# Designing a minibinder for a bacterial flavohemoprotein

This site on a bacterial flavohemoprotein poses a problem of mixed chemistry. Its helices present oily methionines and leucines among lysines, arginines and acids. A binder has to cover nonpolar surface while leaving the charged groups either a partner or access to water.

Target sequence: MTPEKIELVQGTWARVAPNADQVAVLFYDRLFEIAPEVKPLFKGDMQEQGKKLMQMLSLAVNGLPKLEALVPAVQDMGVRHLDYRVKPEHYDSVGAALLWTLEQGLGEDYTPEVRQAWTETYVTLATVMKDAAAAAAA

Starting minibinder, with two helices joined by a loop: PENIYDMSIEELEEYLEELMQMLQAKLEKFVRSPEDDEERAKKITRLANRYWDVWFEYQERQRRQ

A model of the two together, with the target as the first chain:
Amino acid sequence: MTPEKIELVQGTWARVAPNADQVAVLFYDRLFEIAPEVKPLFKGDMQEQGKKLMQMLSLAVNGLPKLEALVPAVQDMGVRHLDYRVKPEHYDSVGAALLWTLEQGLGEDYTPEVRQAWTETYVTLATVMKDAAAAAAA
Amino acid sequence: PENIYDMSIEELEEYLEELMQMLQAKLEKFVRSPEDDEERAKKITRLANRYWDVWFEYQERQRRQ
């Protein structure tokens, strides 16, 4: 991740984060449309689930400037998701829903450069998580 | 050492909020520092792992409801 891409991600996240409750609704609605089979993994109060999701996304975005030092935390998170029954293919659906949600929230600010920066961010994190989970399962 | 298995669902929710606030504060200080302090990174990792352990217990209780 280049400093320029990190700035794009953090700047655009700052624009959508004040509407976190609405962003979470958009995200889950899209995710369940794309991958209805993951819906049973999300039990309980969806409003509270959305709040926690947005807090975790904020944490990940804030950590990007020093991501290399935080790779062990991301790896450990990936391993824990094995116990939560998240499959590798679910990461693709999550990424698609996230990018779609950002497009809705940013409108004209969702430029090709913003899309590319967010895609790289998500793919980097998801790859670290999936690789750690695969190594733990072996 | 706090025993999360004795906590109610409501207490787990409050604990998750406390852990997230601590994580956000520690991460902000770490990222703003001009130096990569390995001990600070390890503390953030341990706190994040605690958050996820509490999170998955909270989710399990929700499934059993």

All structures and outcomes here are computed rather than measured, and real binding may differ. Each mutant is made from and compared with the incumbent, the best design so far. Residues belong to the binder unless marked as the target's.

## The two helices

What follows from E to A at position 17, F to Y at 30 and D to A at 53?

Prediction: Computed binding goes down sharply. E17 and D53 originally form salt bridges with target K51 and R80, while F30 lies against target K66, A69 and L70. Alanine cannot keep those bridges, but the mutant has no reliable placement, so the cause is uncertain.

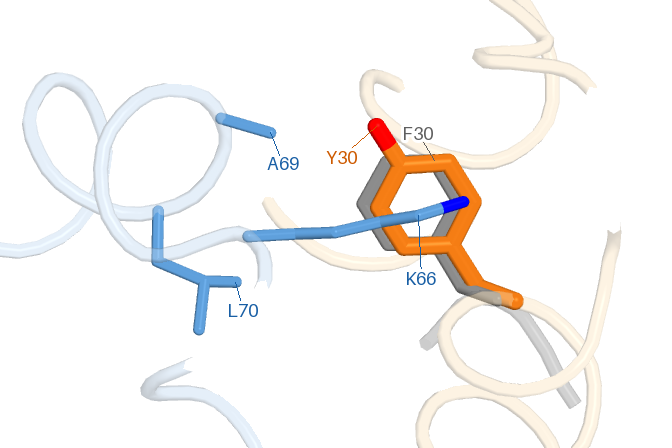
F to Y at position 30 near target K66, A69 and L70, with the old side chain gray, the new one orange and target residues blue. Throughout, dashed lines are the polar contacts of just the one model drawn; the discussion ignores those that don't recur across predictions.

What does Y to W at position 58 do?

Prediction: The mutation is predicted to be beneficial. Tyrosine only grazes target E48 and K52, whereas tryptophan rests against both and against target Q49. Its larger ring probably reaches the carbon stems of these polar side chains. This mutant becomes the incumbent.

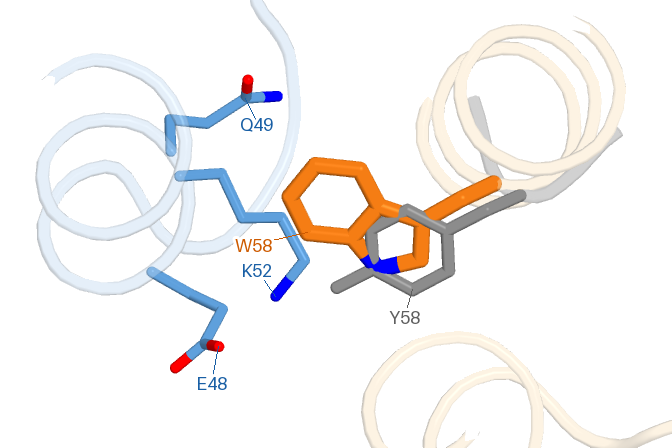
Y to W at position 58, with target E48, Q49 and K52.

How about L to M at position 16, W to Q at 55 and Q to D at 62?

Prediction: Computed binding goes down. M16 still meets target K52, and position 55 stays marginal. The shorter D62 loses a hydrogen bond to the target D45 backbone, and W52 and F56 lose contact with target H81. Either loss could contribute.

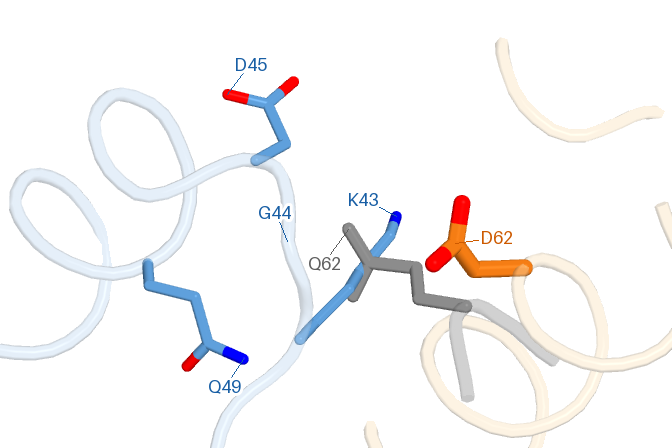
Q to D at position 62, with target K43, G44, D45 and Q49.

## Around target L59 and the binder's loop

What happens with L to R at position 23?

Prediction: It is expected to be strongly deleterious. L23 sits against target L59, and the mutant cannot be placed with confidence. A charged group probably suits this oily neighbour poorly.

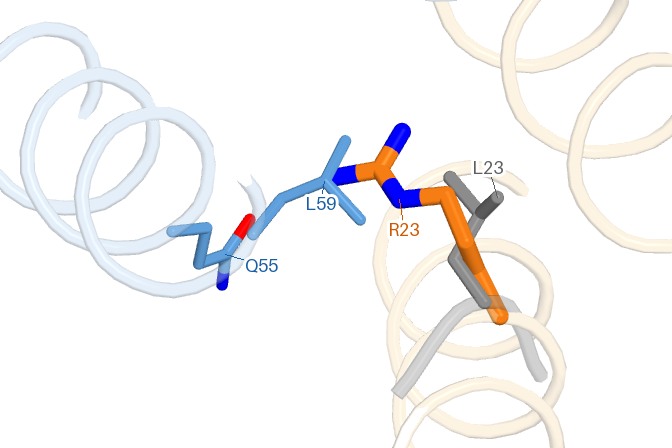
L to R at position 23, with target Q55 and L59.

Does E to D at position 35 matter?

Prediction: The change is predicted to be neutral, and E35 stays. Both residues make a backbone hydrogen bond with target K66, which may explain why side-chain length matters little.

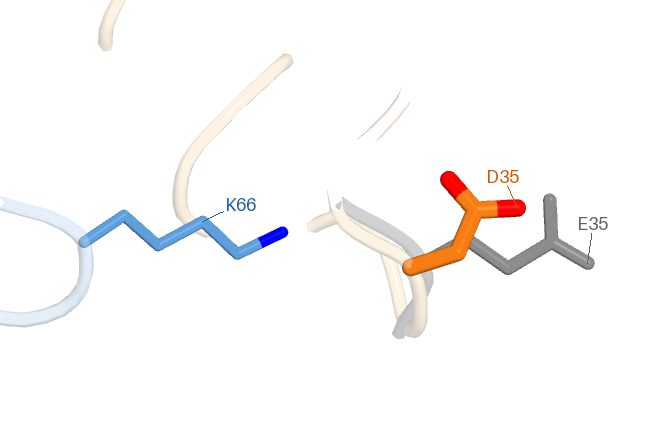
E to D at position 35, with target K66.

What of L to R at position 16, L to F at 23 and N to S at 49?

Prediction: Computed binding falls steeply. R16 trades packing against target K52 for a salt bridge to target E48, and F23 still touches target L59. S49 bonds to target R80 but loses target D76. A new salt bridge evidently does not guarantee a predicted gain.

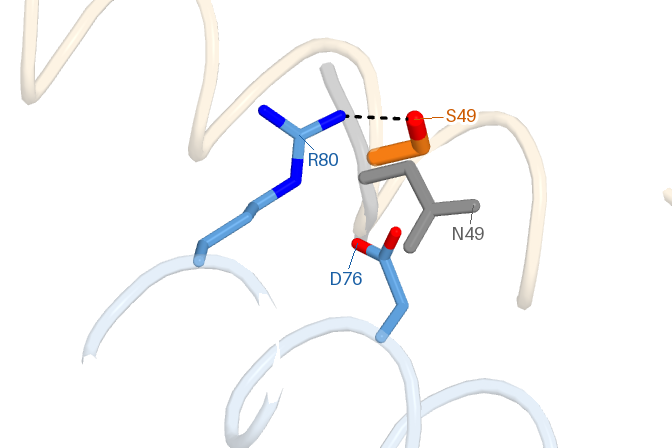
N to S at position 49, with target D76 and R80.

And M to Q at position 20, A to S at 41 and N to G at 49?

Prediction: This set is modelled as highly damaging. M20 spans target Q55, M56 and L59, but polar Q20 reaches only the first. Glycine gives up N49's hydrogen bonding at target D76 and R80, while position 41 remains peripheral. Both nonpolar and polar losses plausibly contribute.

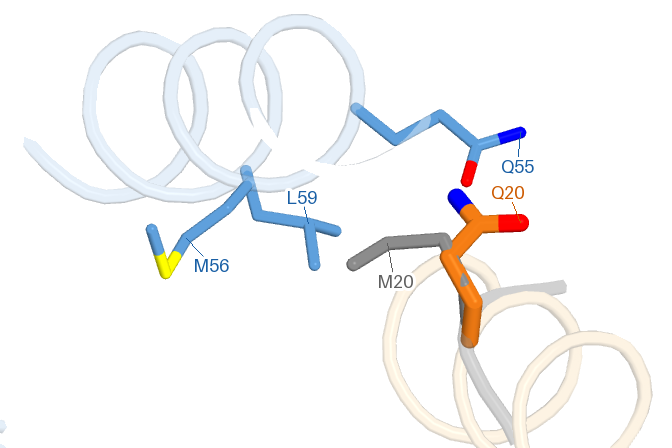
M to Q at position 20, with target Q55, M56 and L59.

How does L to Y at position 23 fare?

Prediction: Computed binding drops a long way. Tyrosine still contacts target L59, so the contacts do not explain the drop. Leucine's particular shape may matter.

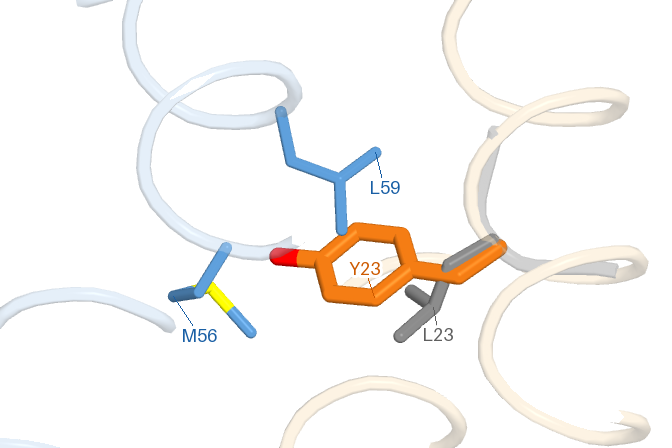
L to Y at position 23, with target M56 and L59.

## The aromatic face and the rim at target E48

What comes of D to W at position 36, Y to N at 51 and F to D at 56?

Prediction: The combination is predicted to be severely deleterious. In the incumbent, D36 pairs with target K66, Y51 covers target M56, and F56 lies against target R80, H81 and Y84. The mutant has no dependable placement, perhaps because the charge pair and both rings go at once.

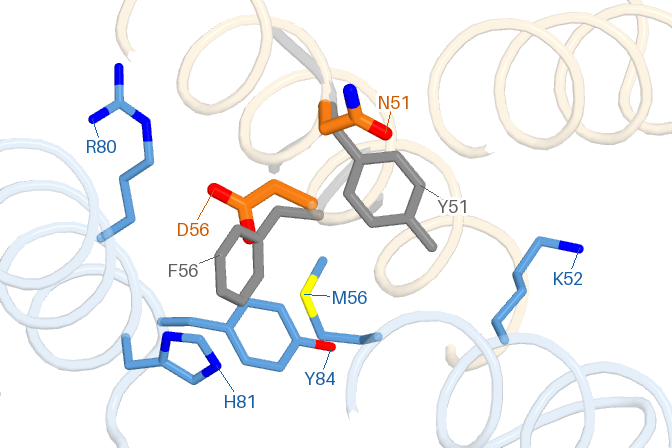
F to D at position 56 and Y to N at 51, laid onto the earlier design's pose, with target M56, R80, H81 and Y84.

What does E to N at position 13 change?

Prediction: Computed binding holds level, and the incumbent stays. Asparagine removes a negative charge beside acidic target E48 and hydrogen-bonds to target K52. Packing lost elsewhere, at target K66 and K43, may offset this.

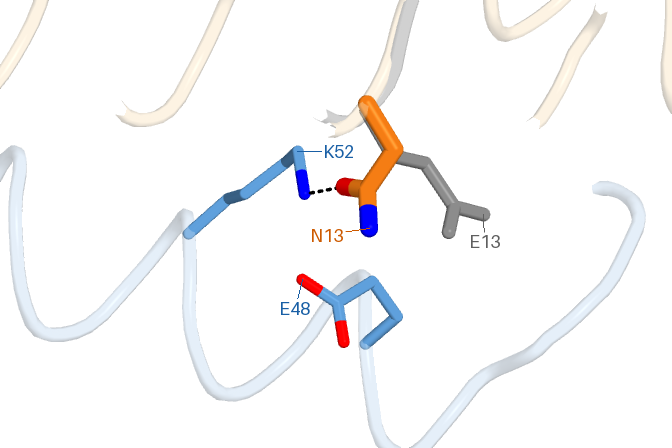
E to N at position 13, with target E48 and K52.

What about E to L at position 35, F to L at 56 and W to Y at 58?

Prediction: Together they are expected to be deleterious. L35 keeps the backbone bond with target K66. L56 retains target Y84 but loses target R80 and H81, and Y58 only brushes target E48. Undoing the earlier tryptophan gain probably accounts for some of the decline.

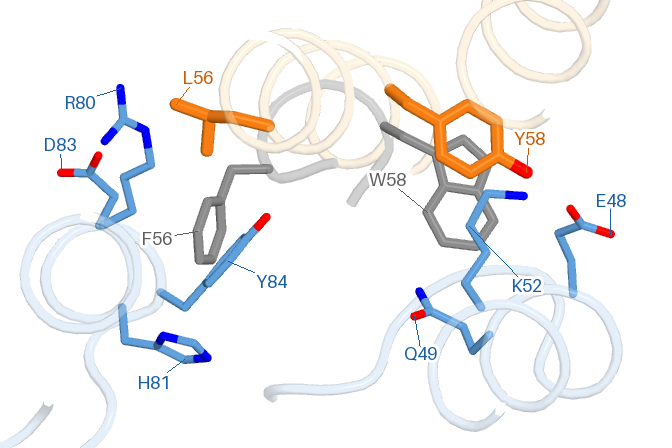
F to L at position 56 and W to Y at 58, with target E48, Q49, K52, R80, H81 and Y84.

What results from E to Y at position 13, M to S at 20 and L to V at 23?

Prediction: Computed binding goes far down. Y13 lies against target E48 and K52, hydrogen-bonding to the former, and V23 still meets target L59. Small S20, however, loses methionine's broad packing. Added rim contact seems unable to make up for a thinner nonpolar centre.

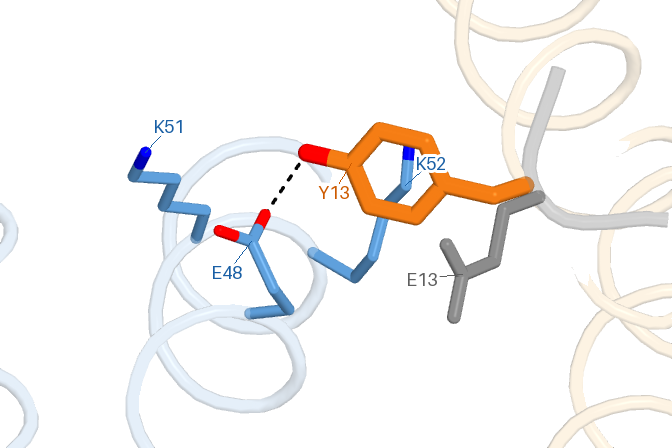
E to Y at position 13, with target E48, K51 and K52.

## The surface near target G63

How do L to W at position 27, A to G at 41 and E to K at 60 fare?

Prediction: They are predicted to be very damaging. L27 fits against target L59, N62 and G63. W27 exchanges target N62 for L70 and bonds to the target L59 backbone, while I44 loses target L70. G41 has no lasting contact, and position 60 stays marginal. Crowding by tryptophan or loosening of the helix by glycine could be responsible.

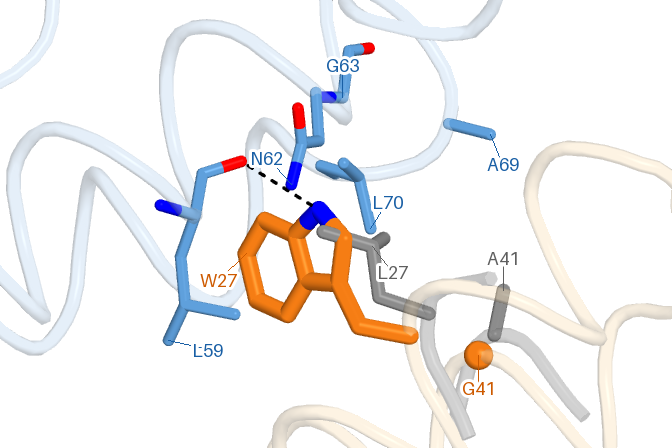
L to W at position 27 and A to G at 41, with target L59, N62, G63, A69 and L70.

And L to F at position 27, N to F at 49 and F to L at 56?

Prediction: Computed binding is much lower. F27 reaches target L67 and L70, F49 leaves target D76 and R80 for target V74, M77 and G78, and L56 loses steady contact. The pattern suggests that the binder shifts to accommodate the new rings.

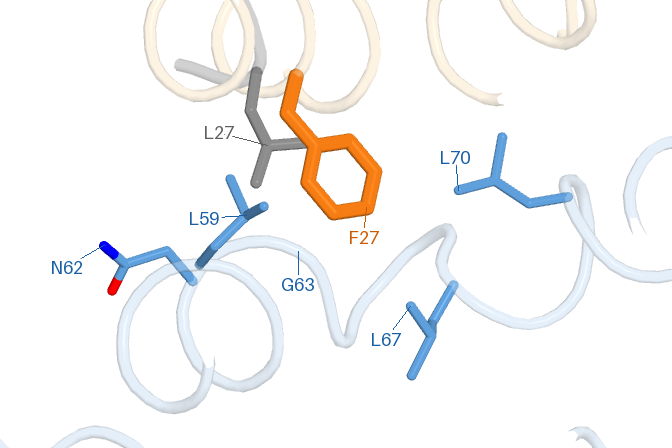
L to F at position 27, with target L59, N62, G63, L67 and L70.

## The edges near target Y84 and K66

What is the effect of R to Q at position 63?

Prediction: It is predicted to be tolerated, without gain, so R63 stays. Glutamine keeps contact with target K43, removes a positive charge near target R85 and hydrogen-bonds to target Y84. Water may compete for such bonds at this edge.

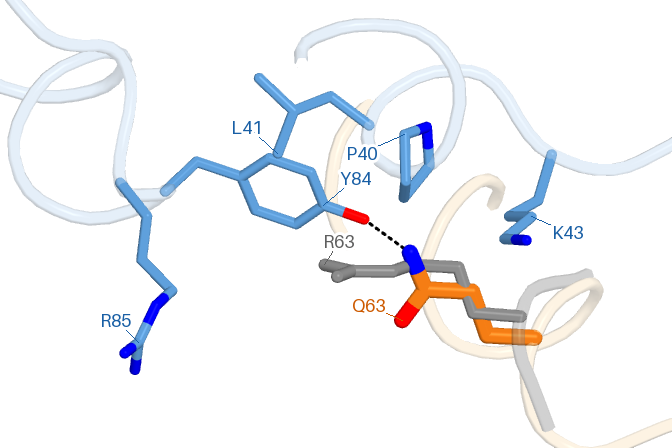
R to Q at position 63, with target K43, Y84 and R85.

What follows from E to N at position 13, E to D at 17 and Q to M at 59?

Prediction: Computed binding goes up. N13 again hydrogen-bonds to target K52. D17 swaps a hydrogen bond with target Q55 for a salt bridge to that same lysine, despite lying near acidic target E48. M59 gives up a hydrogen bond to target Q49 and nestles among target F42, Q49 and Y84. Since N13 alone is neutral, the gain probably involves the other mutations or the combination. All three pass into the new incumbent.

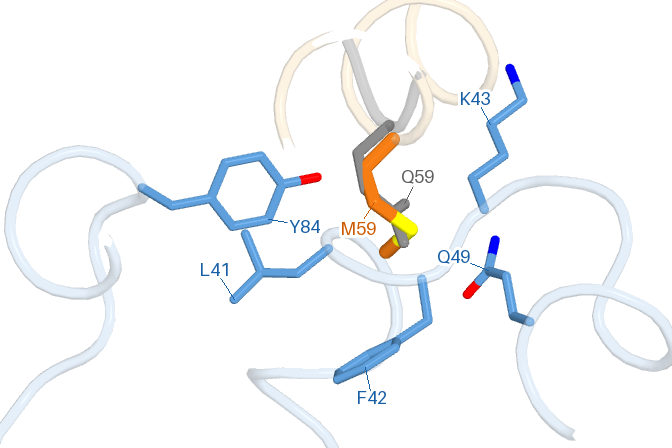
Q to M at position 59, with target F42, Q49 and Y84.

What happens with L to N at position 16, F to K at 30 and R to Y at 63?

Prediction: The mutant is modelled as strongly deleterious. N16 adds a hydrogen bond to target K52, and Y63 bonds to the target L41 backbone. K30 abandons F30's contacts with target K66, A69 and L70, and nearby V31, S33 and E35 lose contacts too. A nonpolar residue at 30 may help seat the loop.

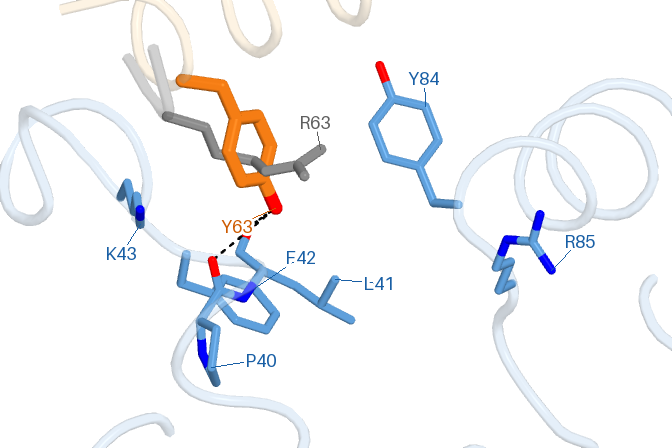
R to Y at position 63, with target L41, K43, Y84 and R85.

How about F to L at position 30, M to Q at 59 and R to Q at 61?

Prediction: Computed binding is about unchanged, and the incumbent stays. L30 still covers target K66 and L70, although E35 and D36 lose their hold on that lysine. Q59 replaces methionine's packing with a hydrogen bond to target Q49, and position 61 has no regular partner either way. This cautions against crediting M59 alone for the earlier gain.

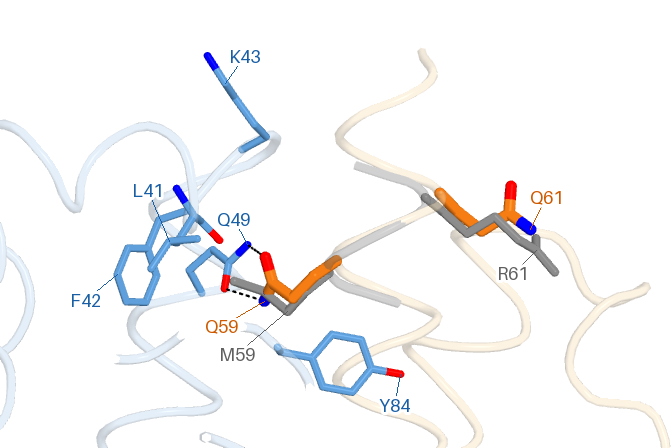
M to Q at position 59 and R to Q at 61, with target F42, Q49 and Y84.

## The whole interface

The best design carries E to N at position 13, E to D at 17, Y to W at 58 and Q to M at 59. Its predicted binding is far better than the starting design's, and its interface is modelled with confidence.

Final sequence: PENIYDMSIEELNEYLDELMQMLQAKLEKFVRSPEDDEERAKKITRLANRYWDVWFEWMERQRRQ

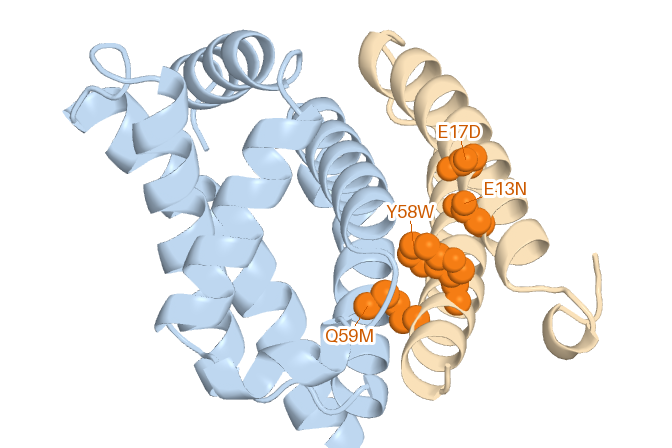
The final complex, with the target pale blue, the binder pale orange and side chains that differ from the start as orange spheres.

The predictions favor a nonpolar centre, with M20, L23 and L27 around target L59 and with Y51, W52 and F56 across target M56, M77, H81 and Y84. Leucine at 23 has the most direct support, while the case for the others rests on contacts or combined mutations. Beside this centre, the favored designs keep N49 and D53 facing target D76 and R80, and a nonpolar F or L at 30.

At the rim, the predictions favor tryptophan at 58 against target E48, Q49 and K52. They also favor short polar partners for target K52 at 13 and 17, introduced together with M59. Positions 35 and 63 tolerate D and Q respectively. The predictions argue against arginine or tyrosine at 23 and, less directly, against bulky rings at 27, lysine at 30, replacing N49, or smaller or polar side chains at 20 and 56.